# Shaping a nanobody against a thioesterase-like protein

The starting design is a nanobody of 118 residues that sits across strands and loops of its target, a fluoroacetyl-CoA-specific thioesterase-like domain-containing protein from the Nitrospinae/Tectomicrobia group. All structures and binding outcomes here come from computation, not measurement.

Target sequence: MGIEDIPGGAEGAYTVTVAEEHVPPHLRGTNAEVVSTPDLVRFMELACFGAIEPYLAPDFTSVGTVVHLKHLAGTPTGMRLEARARLVERDRRRFVFEAEIFDEEEKVAEGRHERFAVPRERSNEKLAGKIAKVRGRA

Starting design: QVKLEESGGGLVQAGGSLRLSCAASGSTSDILTIGWFRQAPGKEREFVADISVLFDYAYYADSVKGRFTIYRDNYKNTVYLQMNSLKPEDTAVYYCNALLIGTSEDYWGQGTQVTVSS

Backbone model:
Amino acid sequence: MGIEDIPGGAEGAYTVTVAEEHVPPHLRGTNAEVVSTPDLVRFMELACFGAIEPYLAPDFTSVGTVVHLKHLAGTPTGMRLEARARLVERDRRRFVFEAEIFDEEEKVAEGRHERFAVPRERSNEKLAGKIAKVRGRA
Amino acid sequence: QVKLEESGGGLVQAGGSLRLSCAASGSTSDILTIGWFRQAPGKEREFVADISVLFDYAYYADSVKGRFTIYRDNYKNTVYLQMNSLKPEDTAVYYCNALLIGTSEDYWGQGTQVTVSS
């Protein structure tokens, strides 16, 4: 676990075929049914997650903290996307990625993402307090 | 900008205890971690411990596990380092450090001297 256990330049990938569920609701039924920007963000995150998750200690995982993405081109339903991520910086438990997403014809997105390694166990007292507050409303 | 103000350093005999404090002020909403590094004479600055403000968990260097405890005030941007069973090897200037979300640049306090005599 820790920074020493993760190779510099670790890489991840995520591949998906665009489906109707990925089309934003306001474009469904139009001649412009393409993957939504939020789904591209999710695909980027999955590629970044995959780049480091195998190297983290078993009791740790990572959570996203920063997302920055440029959506450069549309991809229609039925076409394959590949998100590719590369670890470009790490500082303690903070990880910074550069990512690109390609469809079958061109690069359709590029971005930068940050993740932070955290214990898998739910020991976050701040979150527990929020949960208790919500449950107390009933 | 974040400002960090340390306190609590001093001279103590081996086996003793000290508690360091670090108060963060300014633009503190983006703090990811706040914690401590130390630098002994002739050595590089090394990580001691930090706490994730966002996820509220502590992480320690192996050399201090079991002896040092880091925690924060739930109502303040103040972090405490309780240092027990101090050894002469713990003698160093201790620096508070804040790491922010979305930047590679850290913020540092001015440092507080901890001296452990035999």

Residues are numbered sequentially along each chain, without an antibody numbering scheme. All three binding loops, CDR1 to CDR3, take part. Binder Leu32 and Thr33 in CDR1 and Phe55 and Tyr57 in CDR2 gather around target Phe116. Binder Asp50 and Tyr59 meet target Arg93, while the framework's Phe37 and Phe47 lie against target Arg92. CDR3 reaches a charged patch that includes target Glu89, Asp91, Arg92 and Arg94.

Each candidate is made from the running best, initially the starting design, and compared with it.

## 1. What does Tyr57Gln do in CDR2?

Tyr57Gln has a strongly negative predicted effect. The binder's tyrosine rests against target Phe60, Arg93, Phe116, Val118 and Pro119, and hydrogen-bonds to Arg93 and the Ala117 backbone. With glutamine, the binder cannot be placed reliably. An amide can still form hydrogen bonds, but probably cannot replace the ring's broad packing surface.

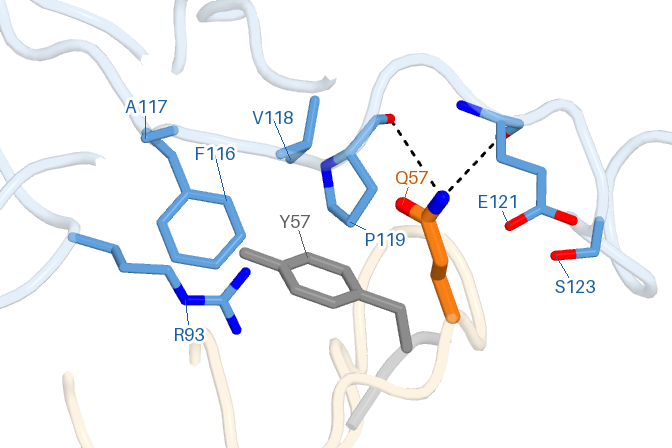
Tyr57Gln is shown with the old side chain in gray, the new in orange, and target residues including Arg93, Phe116 and Pro119 in blue. Only one of the repeated predictions is pictured each time, with dashes for its possible hydrogen bonds; the discussion ignores those that don't recur across predictions.

## 2. How does Leu32Val+Ser52Ala+Leu54Gln+Thr103Ser fare?

This candidate is far inferior by the score, and its position on the target is uncertain. Beforehand, binder Leu32 contacts target Arg94 and Phe116, and the backbone of binder Thr103 bonds to Arg94. Binder Ser52 and Leu54 only graze the surface. Shortening Leu32 may loosen the packing, but no mutation can be singled out.

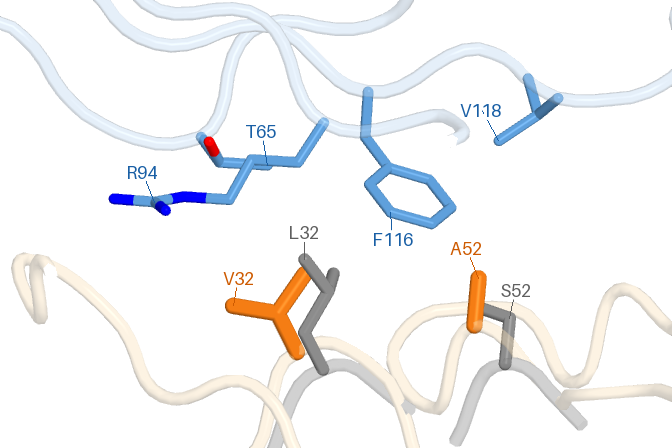
Leu32Val and Ser52Ala appear with target Thr65, Arg94, Phe116 and Val118.

## 3. What comes of Asp50Trp+Phe55Thr+Tyr57Phe+Gly102Tyr?

The result is expected to be a much weaker binder, and no dependable complex emerges. The mutations remove the charge that pairs with target Arg93, the ring that covers target Val63, Phe116 and Val118, and the hydroxyl of binder Tyr57. They also add bulk where the CDR3 backbone bonds to target Glu114. Any of these could contribute.

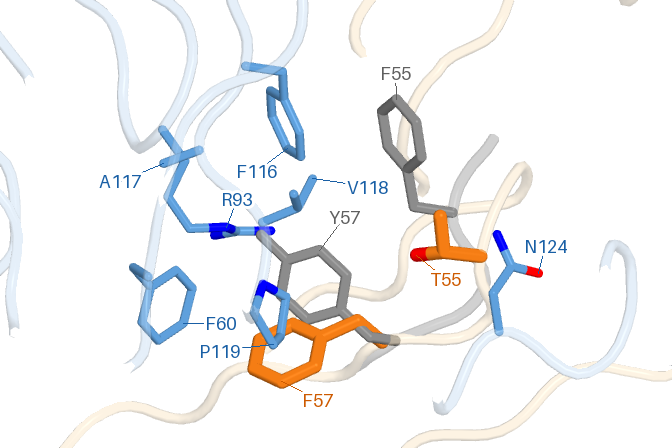
Tyr57Phe and Phe55Thr are overlaid on the earlier design's pose, near target Phe60, Arg93, Phe116 and Val118.

## 4. What happens with Phe55Leu?

Phe55Leu is far inferior by the score. The CDR2 phenylalanine covers a hydrophobic patch of target Val63, Phe116 and Val118, whereas the leucine variant finds no convincing placement. Since leucine is also nonpolar, the ring's size or flat shape seems to matter.

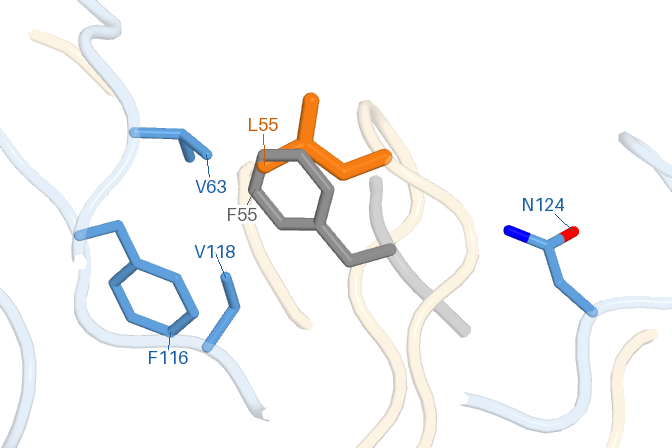
Phe55Leu is drawn beside target Val63, Phe116, Val118 and Asn124.

## 5. How does Ser104Arg affect the design?

Ser104Arg has a negative predicted effect. In CDR3, serine's hydrogen bond to target Glu89 gives way to packing and a salt bridge with the same residue. Binder Asp56 gains contacts with target Asn124 and Glu125, and the binder's Leu100 backbone bonds to target Arg94, but binder Phe47 leaves target Arg92. These mostly favorable-looking changes do not explain the decline: a new salt bridge need not improve a design.

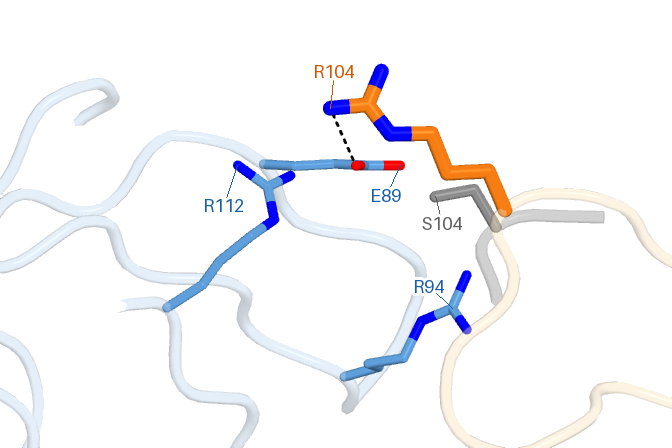
Ser104Arg appears with target Glu89, Arg94 and Arg112.

## 6. What does Ile34Met do in CDR1?

Ile34Met is expected to give a weaker binder. Neither side chain touches the target consistently, so the contacts offer no explanation. Exchanging a branched residue for a flexible one might alter the support beneath the loop.

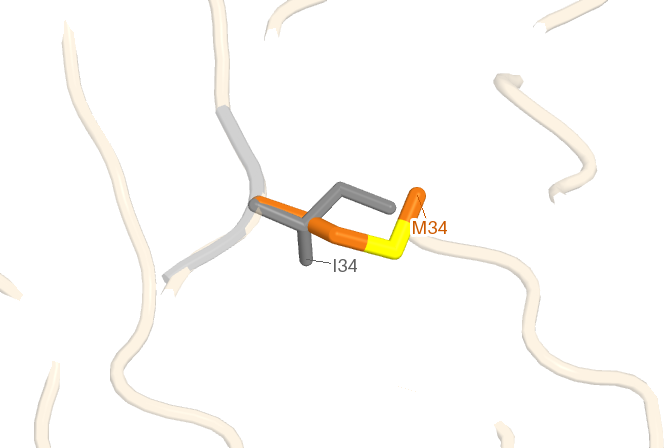
Ile34Met is shown with no target residue close enough to draw.

## 7. How does Ser104Asn compare?

By the score, Ser104Asn is inferior. Asparagine only brushes target Glu89 and Arg94, without serine's hydrogen bond to Glu89. Packing is also lost between binder Phe47 and target Arg92, and between binder Tyr57 and target Arg93. Together with the arginine result, this suggests that the site suits a small side chain.

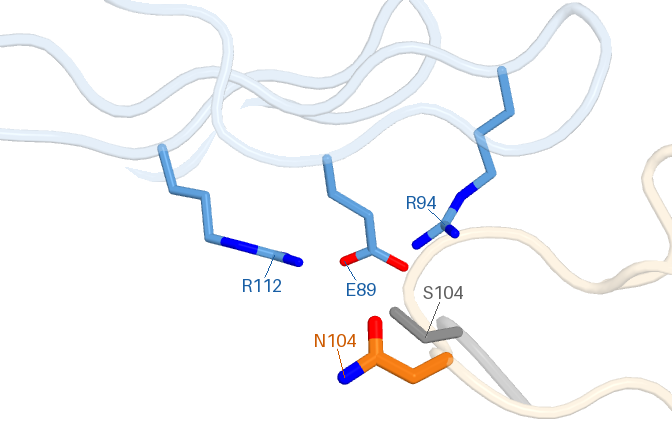
Target Glu89, Arg94 and Arg112 are drawn around Ser104Asn.

## 8. What comes of Ser29Asp+Ser52Ala+Leu100Lys+Thr103Ser?

This candidate is superior by the score and becomes the running best, carrying all four mutations forward. Binder Ala52 now sits against target Phe116, which serine only grazed, and a methyl group plausibly suits that nonpolar ring. Binder Asp29 and Lys100 make no lasting target contact, while Ser103 only skims target Arg94, without the former backbone bond.

CDR3 loosens elsewhere too: Leu99 loses its packing with target Arg92 and Arg94, and Gly102 its backbone bond to target Glu114. The gain belongs to the set as a whole, especially as Ser52Ala and Thr103Ser also occur in candidate 2.

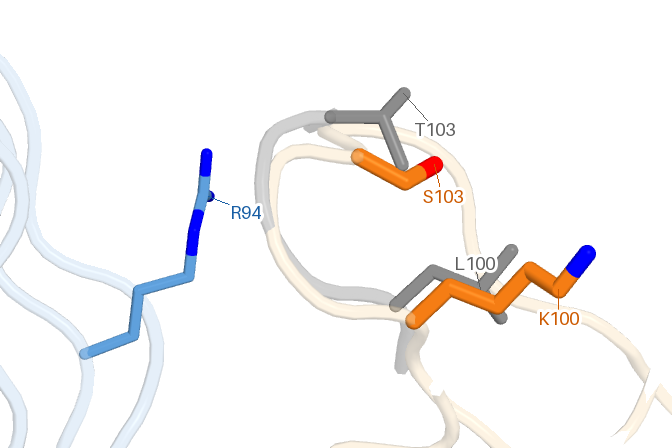
Thr103Ser and Leu100Lys are shown with target Arg94.

## 9. What does Asp50Thr+Asp56Glu+Tyr57Pro+Tyr59Val do to CDR2?

The predicted effect is strongly negative, with no trustworthy arrangement of the complex. In the running best, binder Asp50, Tyr57 and Tyr59 all engage target Arg93, while binder Asp56 meets target Asn124 and the Glu125 backbone. Removing an acid and both rings probably dismantles the arginine's cradle, and proline may distort the backbone.

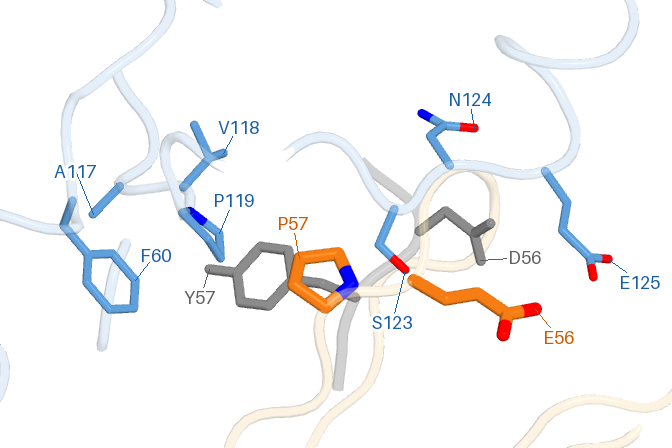
Tyr57Pro and Asp56Glu are superimposed on the earlier design's pose, with target Phe60, Pro119, Asn124 and Glu125.

## 10. How does Leu99Phe fare in CDR3?

With Leu99Phe, the design is expected to be a weaker binder. Leucine lightly touches target Asp91, Arg92 and Arg94. Phenylalanine settles against Arg94, but binder Asn97 loses its hydrogen bond to target Arg92. The larger ring may disturb its neighbors more than its packing repays.

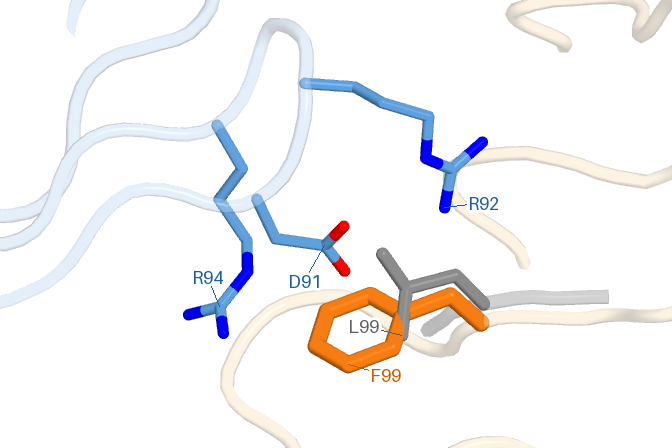
Leu99Phe appears beside target Asp91, Arg92 and Arg94.

## 11. What follows from Leu32Ala+Tyr57Asn+Leu99Met+Ile101Val?

This combination is far inferior by the score, and its binding geometry is unresolved. Binder Leu32 and Tyr57 both lean on target Phe116 beforehand, whereas binder Leu99 and Ile101 make only glancing contacts. Losing the tyrosine is a likely contributor, given candidate 1, though it is not isolated here.

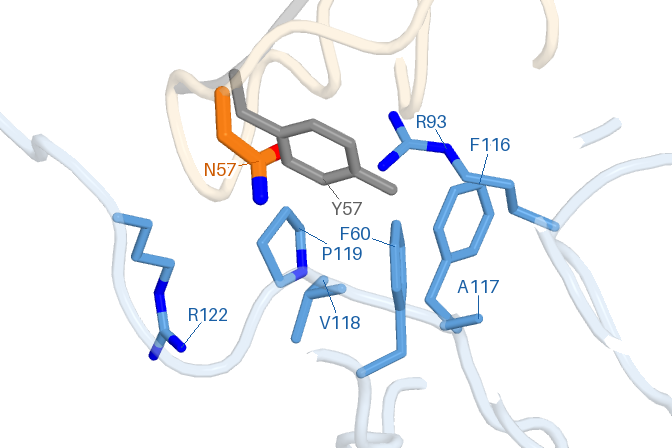
Tyr57Asn is drawn among target residues including Phe60, Arg93, Phe116 and Pro119.

## 12. What happens with Asp106His?

Asp106His has a positive predicted effect and joins the running best. The CDR3 aspartate forms a salt bridge with target Arg92 but lies close to the like charge of target Asp91. Histidine hydrogen-bonds to Asp91 instead. Binder Asp50 picks up a salt bridge with Arg92, and binder Ser104 gains bonds to target Glu89 and Arg94, although binder Asn97 loses its bond to Arg92. The likely benefit is relief of repulsion while the arginine still has an acidic partner.

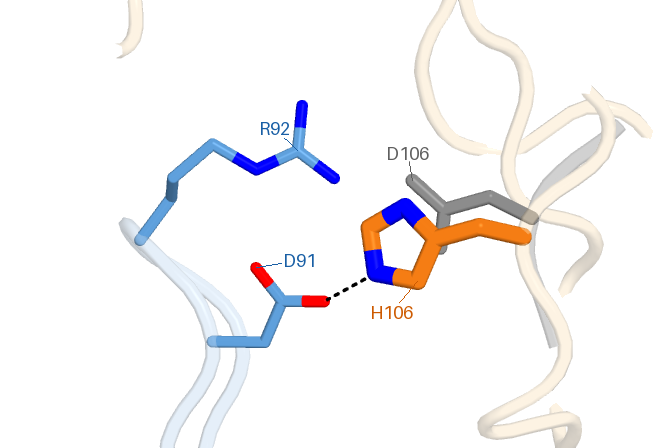
Asp106His is shown with target Asp91 and Arg92.

## 13. What does Gly102Tyr do on its own?

Gly102Tyr is expected to make a much weaker binder. The CDR3 glycine only skims target Val66, Arg94 and Glu114. Tyrosine presses against Val66, and binder Ile101 gains packing with target Thr65. Those additions do not account for the outcome, and the loop may need glycine's small size or backbone freedom.

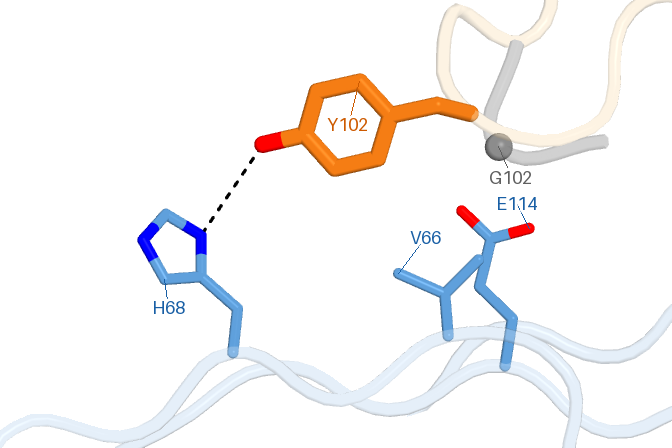
Gly102Tyr appears near target Val66, His68 and Glu114.

## 14. How does Ala52Gln+Phe55Tyr+Asn97Lys+Gly102Asn compare?

It is far inferior by the score and cannot be positioned with confidence. Binder Ala52 and Phe55 both contact target Phe116 in the running best, so larger, more polar replacements may fit poorly. Binder Lys97 could bring positive charge near target Arg92, and the CDR3 glycine is again replaced. Their separate effects are unknown.

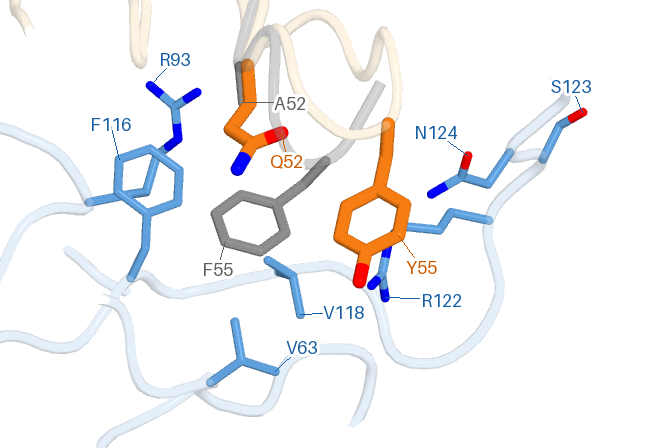
Phe55Tyr and Ala52Gln are overlaid on the earlier design's pose, beside target Val63, Phe116, Val118 and Arg122.

## 15. What does Leu32Phe do in CDR1?

The predicted effect of Leu32Phe is strongly negative. The ring keeps leucine's contact with target Phe116 and adds target Thr65. However, binder Phe55 loses its backbone hydrogen bond to target Arg122, and binder Tyr57 parts from target Phe60. Extra bulk in CDR1 may push CDR2 out of position.

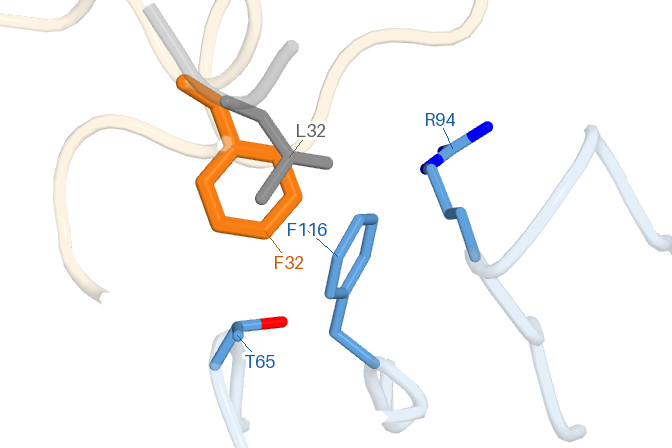
Leu32Phe is drawn with target Thr65, Arg94 and Phe116.

## 16. What comes of Asp50Phe+Asp56Thr+Leu99Ile+Ser103Asn?

A much weaker binder is expected, with no reliable fit to the target. Binder Asp50 pairs with target Arg92 and Arg93 in the running best, and phenylalanine cannot form those salt bridges. That is a plausible cause, though the candidate also changes binder Asp56, which rests on target Asn124, and lightly engaged CDR3 residues.

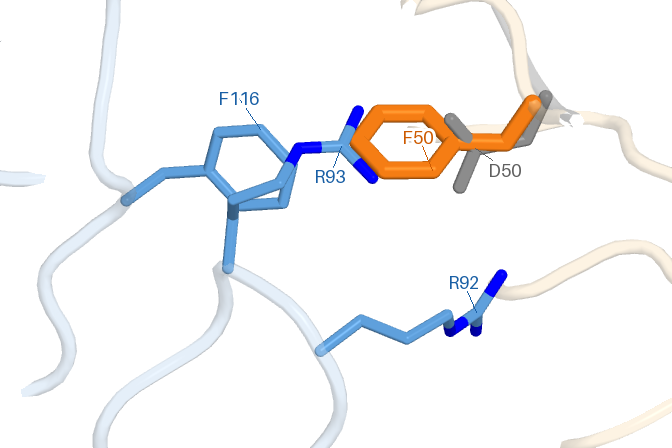
Asp50Phe is placed on the earlier design's pose, with target Arg92, Arg93 and Phe116.

## 17. How does Ser104Thr fare?

Ser104Thr is inferior by the score. Serine hydrogen-bonds to target Glu89 and Arg94, while threonine makes only faint contact with them. The hydroxyl remains, but the added methyl group may hinder its orientation. Every larger residue tried alone here fares worse than serine.

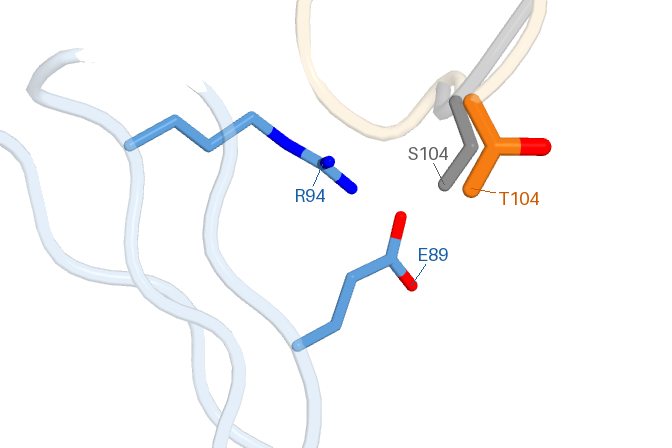
Ser104Thr appears beside target Glu89 and Arg94.

## 18. What follows from Tyr59Thr+Leu99Val+Ile101Leu+Ser104Thr?

The predicted effect is large and negative. Binder Thr59 contacts target Met1 and bonds to target Arg93, but lacks tyrosine's packing with target Phe60. In CDR3, Val99 stays marginal, Leu101 lies against target Thr65 and Val66, and Thr104 touches target Glu89 without serine's hydrogen bonds.

Binder Tyr57 also loses its bond to target Arg93 and its packing with target Phe116, and binder Phe55 loses its backbone bond to target Arg122. This disturbance of CDR2 may add to the cost already seen for Ser104Thr.

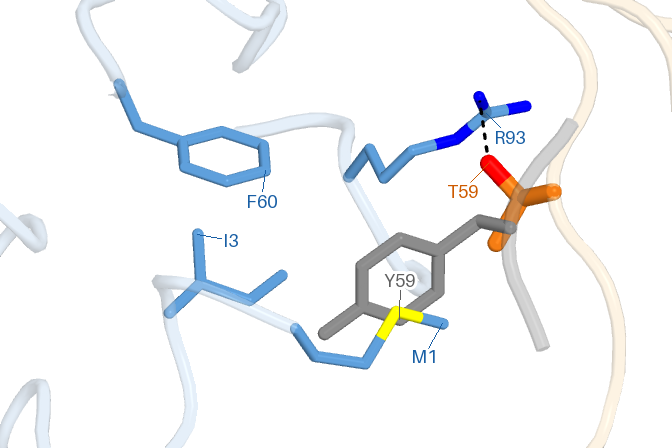
Tyr59Thr is shown with target Met1, Ile3, Phe60 and Arg93.

## The resulting design and what the target wants

The overall best is candidate 12, which carries Ser29Asp+Ser52Ala+Leu100Lys+Thr103Ser+Asp106His. It is far superior to the starting design by the score, and its interface is predicted with confidence.

Final design: QVKLEESGGGLVQAGGSLRLSCAASGSTDDILTIGWFRQAPGKEREFVADIAVLFDYAYYADSVKGRFTIYRDNYKNTVYLQMNSLKPEDTAVYYCNALKIGSSEHYWGQGTQVTVSS

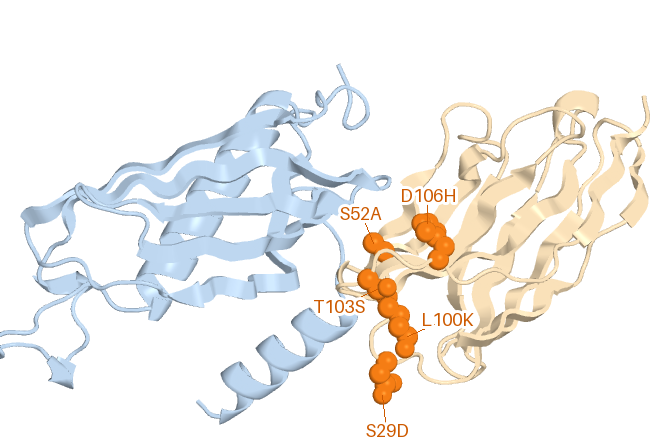
The whole final complex shows the target in pale blue, the binder in pale orange, and side chains that differ from the start as orange spheres.

The predictions favor an aromatic CDR2, with binder Phe55 and Tyr57 over target Phe116 and Val118, and probably Tyr59 against target Phe60 and Arg93. Binder Leu32, Thr33 and Ala52 complete the packing around Phe116 with modest bulk. At the charged patch, they favor an acid at binder position 50 for target Arg92 and Arg93, with framework Phe37 and Phe47 alongside Arg92. They also prefer serine at 104 for target Glu89 and Arg94, and histidine over aspartate at 106, beside target Asp91.

The predictions argue against removing the rings at binder positions 55 and 57, enlarging Leu32, Leu99, Gly102 or Ser104, and exchanging Ile34 for methionine. Several bulkier side chains add contacts yet fare worse, so the modelled preference is for residues that fit while leaving the aromatic packing and charge pairing undisturbed.